The target is the RNA polymerase II subunit B1 CTD phosphatase RPAP2 homolog from Diptera, or possibly one domain of it.

Target sequence: MEPRARSKSPKPKSPKSKRAAIMRQLRKMNEEQLRAAILKKKECNAKAAKIVEKLLDPIEDEKDLLKVLPDINQEHYQDIVEERAIMKICGFPLCKEQLGEIPKQKYHISSSSTKIYDLTERKHFCSGKCFKSSNYLKMQLLTSPLWLRDQEEIPEFKLLSLN

Starting minibinder: MERRRGGMSREERKEEILDAIMGMMSFLFSELEDIIKAEKKSKDERSKIELRKMRRKLPDLLDKLLNMYEAVEEQ

Predicted complex (target, then binder):
Amino acid sequence: MEPRARSKSPKPKSPKSKRAAIMRQLRKMNEEQLRAAILKKKECNAKAAKIVEKLLDPIEDEKDLLKVLPDINQEHYQDIVEERAIMKICGFPLCKEQLGEIPKQKYHISSSSTKIYDLTERKHFCSGKCFKSSNYLKMQLLTSPLWLRDQEEIPEFKLLSLN
Amino acid sequence: MERRRGGMSREERKEEILDAIMGMMSFLFSELEDIIKAEKKSKDERSKIELRKMRRKLPDLLDKLLNMYEAVEEQ
Repeated sequence: MEPRARSKSPKPKSPKSKRAAIMRQLRKMNEEQLRAAILKKKECNAKAAKIVEKLLDPIEDEKDLLKVLPDINQEHYQDIVEERAIMKICGFPLCKEQLGEIPKQKYHISSSSTKIYDLTERKHFCSGKCFKSSNYLKMQLLTSPLWLRDQEEIPEFKLLSLN
Repeated sequence: MERRRGGMSREERKEEILDAIMGMMSFLFSELEDIIKAEKKSKDERSKIELRKMRRKLPDLLDKLLNMYEAVEEQ
């Protein structure tokens, strides 16, 4: 039986065809990178949403609170504060106190200074202590996009000591 | 309904915008990687400070581009 001859390799591509193939490969690489970014963003947003939901209920362990902070932004934290206030509990996630009657006015003018205070944020907390503690924590949150935080150094988050 | 005027159709314009956004994101990802690498290798404190400033701004731009891509694609 005679050995069967193998087919020859494909024809060399023209310079224009070779350039078009290179551009198509570049576009494919860009599409893959984009799809990975979209998926990562979706995953990070879903994780953040679960954290927000968890922190609507009182959390007892400080370590459990601090552990989830790298995975949320200041907007998520503000959502937690506001949703807790709607439920008539103190906006600070470690606090179990119920909110009393909330002042209806939005602004306050201090008699000892010419400053105008926005009472909207203070109304979310049971006390000035919780307001200060919450703001101290919120300001430590990273402002970078969640889906890019793998490339960042995560700070050690600290709770305000009020002694 | 918008008519074509010797140029690109609406669908062709949308695709070109998406391609442009995708290309800009790829470029910025590469720049971010280069900046992170340069920051780690730098021995000059002033250079590190400038690289960290750029490192903080590029992620915000990437996020904006991704949001724009999603918004255009949805149309």

All structures and binding changes below came from computer predictions, and none was measured.

## Trial 1: F29I+Y69N

F29, in the binder's first helix, lay against target Q33 and W147, while Y69, in its second helix, rested on target L34. In the F29I+Y69N variant, the binder's predicted hold on the target was far weaker than that of the incumbent, the starting design. No reliable complex emerged, so there were no new contacts to inspect. Removing both aromatic rings probably cost hydrophobic coverage, but the damage could not be assigned to either replacement.

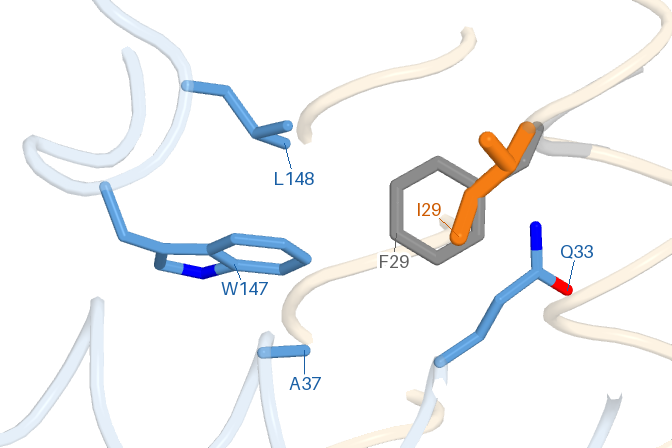
F29I with target Q33, A37, W147 and L148, showing the old side chain in gray, the new one in orange and target residues in blue. Only one of the repeated predictions is pictured each time, with dashes for its possible hydrogen bonds; a bond that most other predictions lack is treated as absent in the text.

## Trial 2: F29I+D63E

The same replacement at F29 came with one at binder D63, a second-helix residue that touched target P145 and hydrogen-bonded to target W147. Bottom line on F29I+D63E: much poorer predicted binding. The binder again could not be placed with confidence. F29I was common to both trials, which made it a suspect, although glutamate's extra length could also have disturbed the bond to W147.

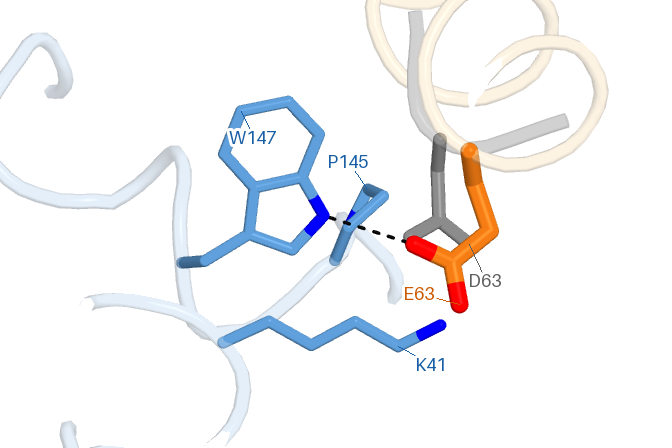
D63E alongside target K41, P145 and W147.

## Trial 3: L66F

Binder L66, in the second helix, sat among target A37, K41 and W147. Swapping in L66F was predicted to leave a far weaker binder, with no dependable bound arrangement. Phenylalanine is hydrophobic like leucine, so shape was the likelier problem: a broad, rigid ring may not have fitted where the target's helix met its tryptophan.

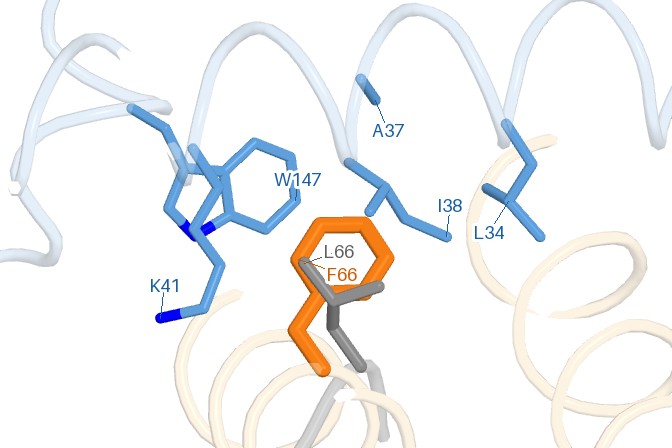
L66F among target L34, A37, I38, K41 and W147.

## Trial 4: D63I

This time binder D63, with its contact to target P145 and its hydrogen bond to target W147, was replaced alone. The prediction classed D63I as strongly affinity-reducing, and the binder's position became uncertain. An isoleucine side chain cannot hydrogen-bond, and it branches close to the backbone. The site probably needed a polar group able to meet the tryptophan.

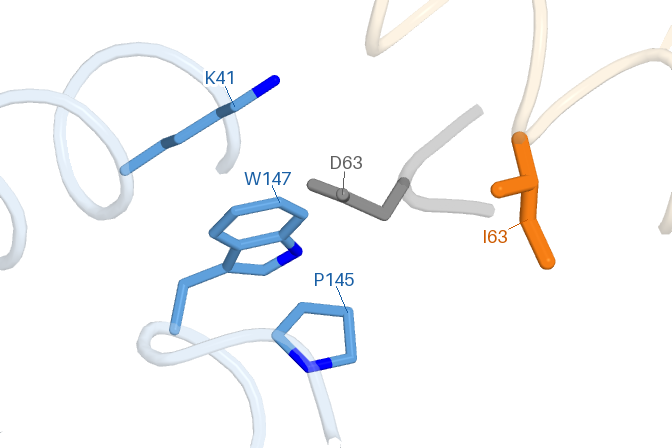
D63I next to target K41, P145 and W147.

## Trial 5: R55W

From the binder's second helix, R55 hydrogen-bonded to the backbone of target Q151, in a loop. Adding R55W was expected to make binding much weaker. It yielded no trustworthy complex. Arginine is flexible and positively charged, which suits a loop containing target E152, and a bulky, neutral aromatic was plausibly a poor match there.

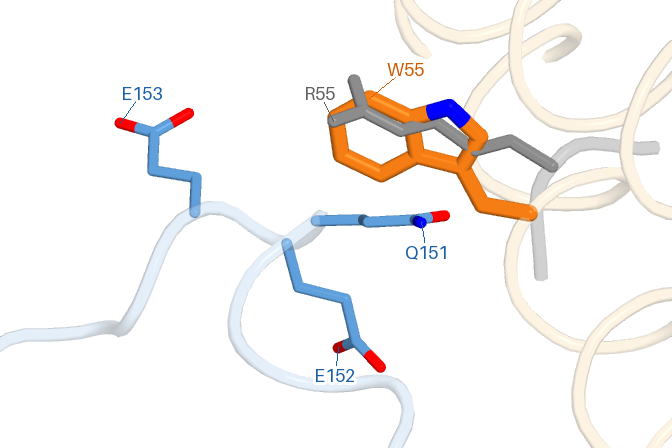
R55W near target Q151, E152 and E153.

## Trial 6: D19A+R55Y

D19, in the binder's first helix, formed a salt bridge with target R27, and binder R55 had its bond to the target Q151 backbone. Against the target, D19A+R55Y made for a far worse binder in the prediction, without a clear binding mode. Another aromatic at 55 echoed the previous trial, but alanine also removed the charge facing R27, so either replacement or both could have been responsible.

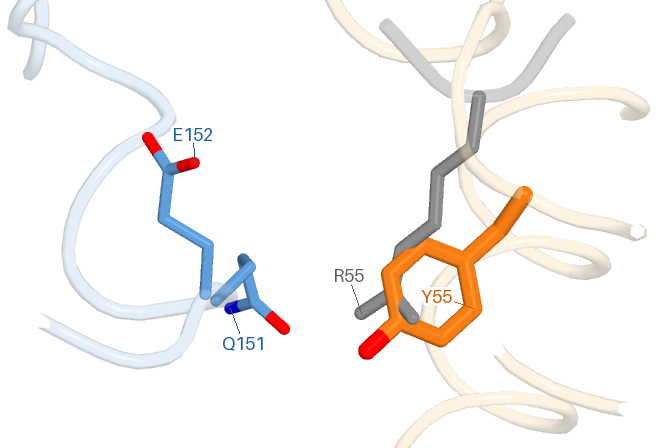
R55Y beside target Q151 and E152.

## Trial 7: M22Y

Binder M22, in the first helix, lay along a target helix, touching N30, E31 and L34. In the M22Y variant, the modelled hold on the target was much weaker, and the docking was too uncertain to interpret. Methionine can bend to follow a surface, whereas tyrosine's stiff ring may have kept the helices from settling together.

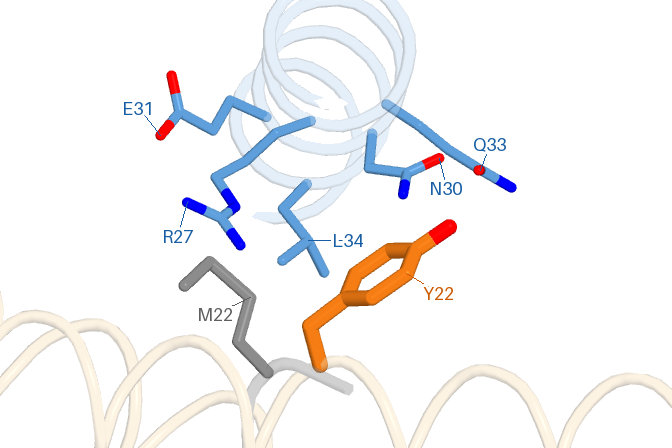
M22Y with target R27, N30, E31, Q33 and L34.

## Trial 8: D60N

D60, in the binder's second helix, only grazed target loop residues T143, S144 and P145. Bottom line on D60N: predicted binding was essentially unaffected. Asparagine brushed the same residues just as lightly, suggesting that the negative charge mattered little at this fringe. The starting design remained the incumbent.

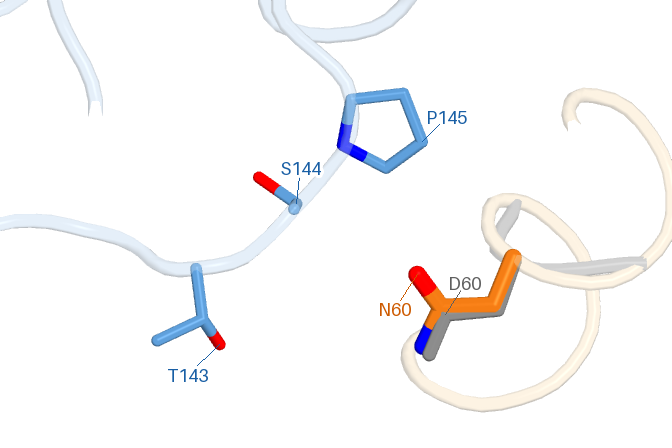
D60N near target T143, S144 and P145.

## Trial 9: V72I

V72, near the end of the binder's second helix, made no consistent contact with the target. Swapping in V72I left a stronger binder, according to the prediction. Isoleucine had no persistent target contact either, so the contacts did not explain the gain. Better packing or helix stability within the binder was one possibility. The V72I design became the incumbent.

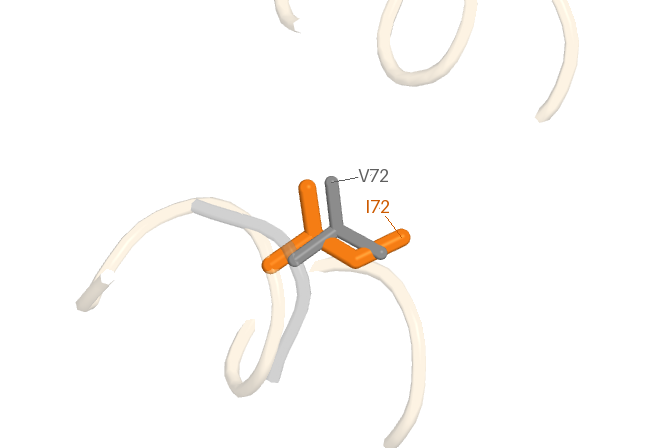
V72I, with no target residue close enough to be drawn.

## Trial 10: D19E

Binder D19, the salt-bridge partner of target R27, was lengthened while keeping its charge. D19E came out as roughly affinity-neutral in the prediction. Glutamate made the same salt bridge, probably because the long arginine could adjust to either acid. The incumbent kept D19.

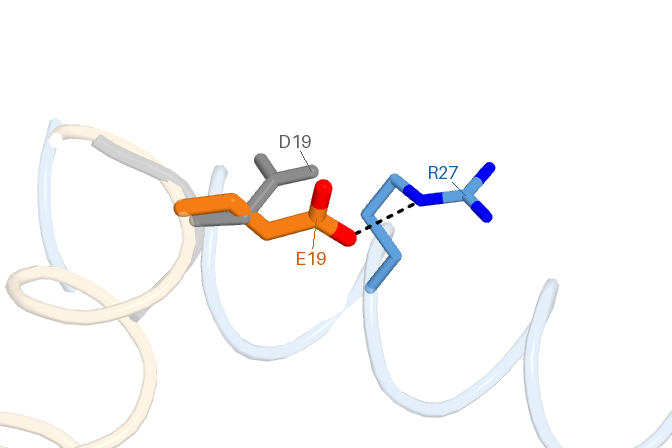
D19E opposite target R27.

## Trial 11: L32I

L32, in the binder's first helix, had only a glancing contact with target Q151. Adding L32I was expected to make binding weaker. Isoleucine skimmed Q151 in the same way, but binder P59 lost its contact with target P145. The different branching may have shifted how the binder's helices sat together, an indirect effect from a residue hardly at the interface. The replacement was dropped.

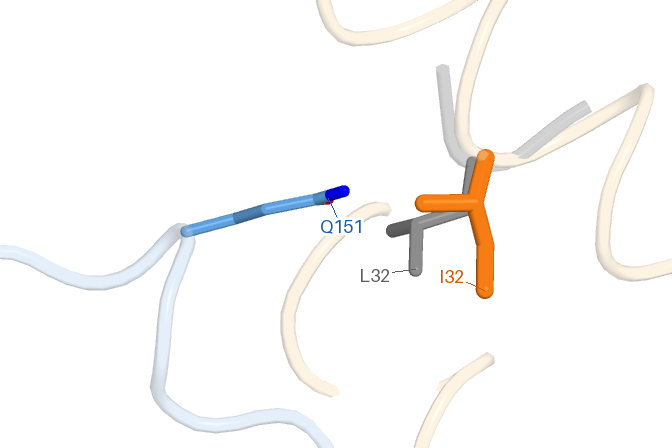
L32I near target Q151.

## Trial 12: N67I

Binder N67, in the second helix, hydrogen-bonded to target K41. Against the target, N67I made for a worse predicted binder than the incumbent. The bond disappeared and isoleucine only just reached the lysine. A group able to accept a hydrogen bond from the charged amine apparently suited this spot better than a hydrocarbon.

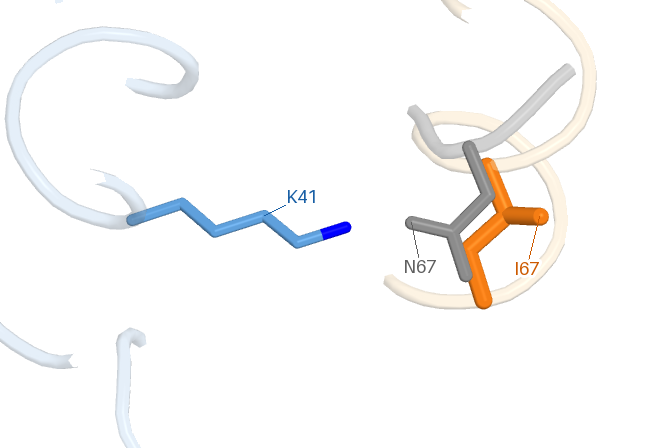
N67I beside target K41.

## Trial 13: L62K

L62, in the binder's second helix, nestled against target W147 and L148. In the L62K variant, the computed hold on the target was far weaker, and no convincing complex formed. Lysine would have brought a charge into a hydrophobic patch, and the cost of taking that charge out of water was the likely obstacle.

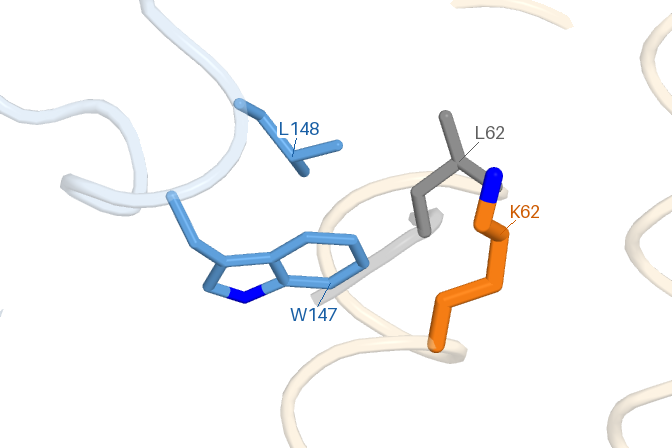
L62K with target W147 and L148.

## Trial 14: E70D

Binder E70, late in the second helix, formed a salt bridge with target K41. Bottom line on E70D: far poorer predicted binding. The binder could not be reliably positioned, even though its charge was unchanged. Aspartate brings that charge closer to the backbone, offers less hydrocarbon for contact and is less favorable in a helix, any of which might have contributed.

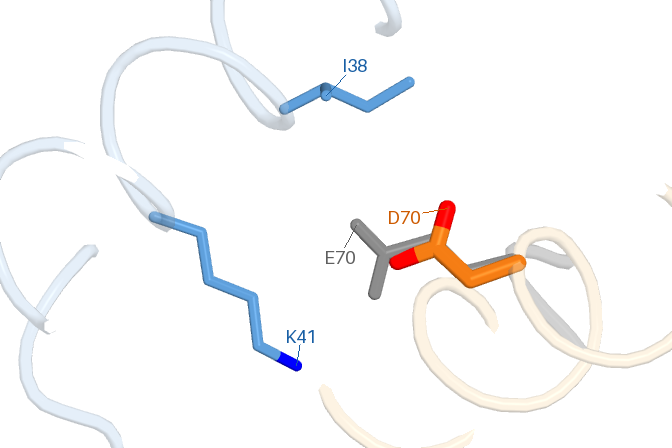
E70D near target I38 and K41.

## Trial 15: D63N+E70L

Both of these binder acids had polar partners on the target: D63 bonded to W147 beside P145, and E70 paired with K41. Swapping in D63N+E70L was predicted to leave an about equally good binder. N63 kept the aspartate's contacts, while L70 traded the salt bridge for nonpolar contact with target I38 and K41.

Neither negative charge was therefore indispensable in this combination, although opposing effects could have cancelled. Taken with E70D, the result suggested that hydrocarbon contact or helix preference counted for more at 70 than charge alone. The V72I design stayed the incumbent.

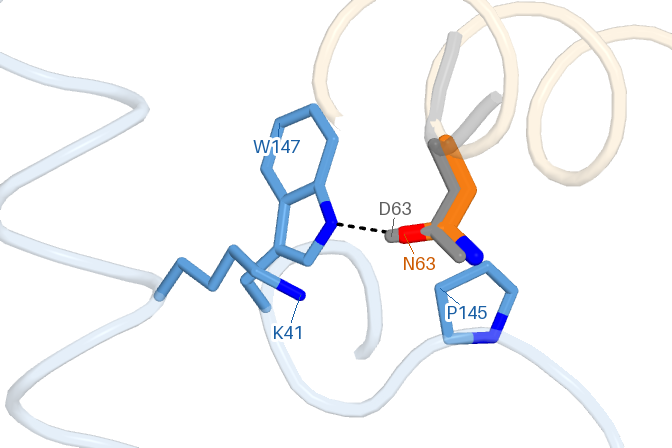
D63N with target K41, P145 and W147.

## Trial 16: S26G+D63N

S26, in the binder's first helix, leaned on target N30 and hydrogen-bonded to it and to target Q33. Binder D63 still met target P145 and W147. The prediction classed S26G+D63N as affinity-enhancing.

G26 retained only faint contact with N30 and Q33, N63 preserved the P145 contact and the W147 bond, and binder L66 lost contact with target I38. These losses offered no explanation for a gain. Glycine may have relieved crowding, or a neutral amide may have been easier to bury, but neither replacement was tested alone. Both joined V72I in the new incumbent.

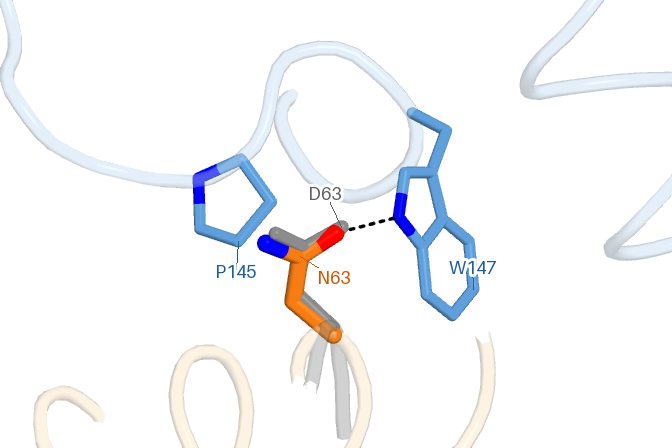
D63N against target P145 and W147.

## Trial 17: D19E+M22A

In the incumbent, binder D19 paired with target R27, and binder M22 spanned target R27, N30, E31 and L34. Adding D19E+M22A was expected to make binding much weaker. E19 kept the salt bridge and also lay against R27, and binder L66 regained target I38, but A22 was left with just a light touch on N30 and L34.

Since D19E alone had been neutral in an earlier incumbent, M22A was the probable cause. With alanine apparently too small and tyrosine too bulky, position 22 seemed to need a long, pliable side chain. Neither replacement was kept.

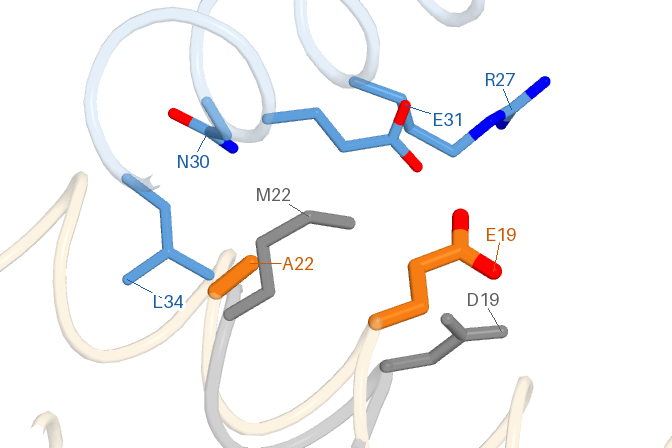
M22A and D19E with target R27, N30, E31 and L34.

## Trial 18: P59F

P59, within the binder's second helix, contacted target P145 and L148. Against the target, P59F made for a better predicted binder. The ring kept those contacts and extended to target S144, Q151 and E152. Binder R56 also gained a hydrogen bond to target T143 and a contact with S144, while binder R55 lost its bond to the Q151 backbone.

Phenylalanine probably filled space that proline had left open, and removing a proline may also have regularized the helix. That particular R55 bond was evidently dispensable here, so its loss alone might not account for the aromatic replacements at 55. P59F was carried into the incumbent.

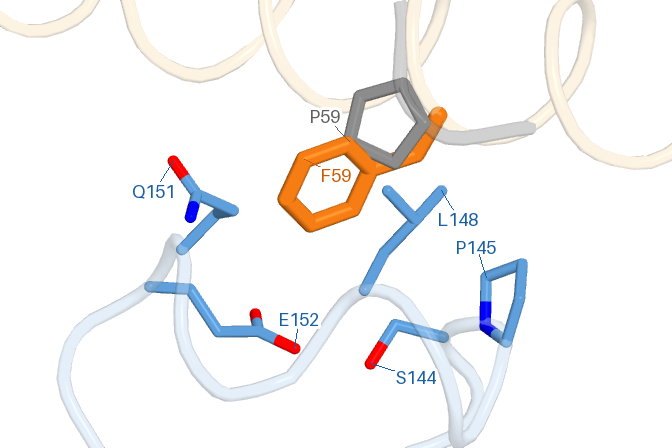
P59F among target S144, P145, L148, Q151 and E152.

## Trial 19: N63H

Binder N63 touched target P145 and hydrogen-bonded to target W147. In the N63H variant, the predicted hold on the target was about the same. Histidine preserved both interactions. Elsewhere, binder R55 and R56 settled against target E152 and T143, respectively, and binder E70 lost its close packing with target K41. The site appeared to accept different polar side chains as long as they could bond to W147. The incumbent kept N63.

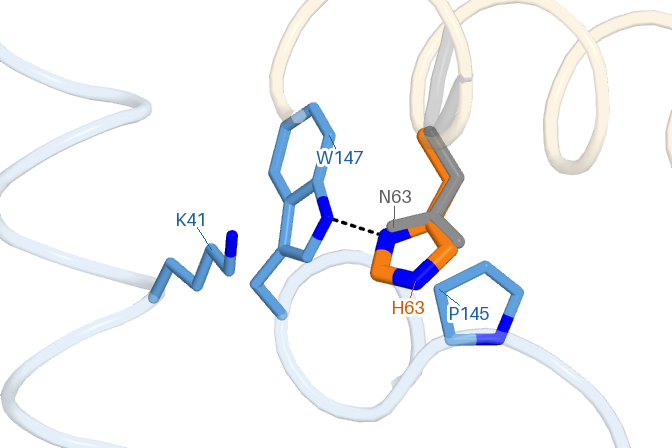
N63H with target K41, P145 and W147.

## The design and its interface

The best design was the one from trial 18, carrying S26G+P59F+D63N+V72I. It was predicted to bind far better than the starting design, with a confidently modelled interface.

Final sequence: MERRRGGMSREERKEEILDAIMGMMGFLFSELEDIIKAEKKSKDERSKIELRKMRRKLFDLLNKLLNMYEAIEEQ

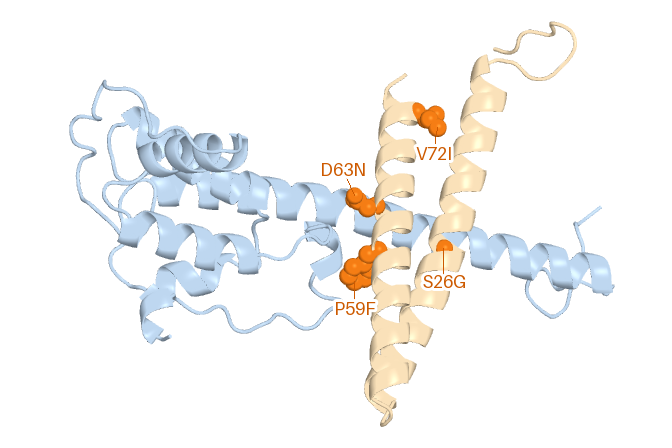
The whole final complex, with the target in pale blue, the binder in pale orange and side chains that differ from the start as orange spheres.

The predictions favored hydrophobic side chains of closely matched size across the center of the site. Binder F29, L62 and L66 surrounded target W147, while binder M22, M25 and Y69 covered target L34. Flexible methionine suited 22, and leucine suited 62 and 66. The aromatics at 29 and 69 looked worth keeping, though they were only replaced in combinations. Extra bulk paid off at 59, where phenylalanine reached along the target's loop residues between S144 and E152.

Around that center, the predictions favored polar partners. Position 63 needed a hydrogen bond to target W147, which aspartate, asparagine and histidine all supplied. Either acid at 19 could pair with target R27. Target K41 was met by binder N67 and E70, with leucine tolerated at 70 alongside D63N. Binder R55 ended up in a salt bridge with target E152, and binder R56 bonded to target T143. Isoleucine at 72 helped without steadily touching the target, and glycine at 26 was favored together with N63.

The predictions argued against aromatics at 22, 55 and 66, alanine at 22, lysine at 62, aspartate at 70, and isoleucine at 32, 63 or 67.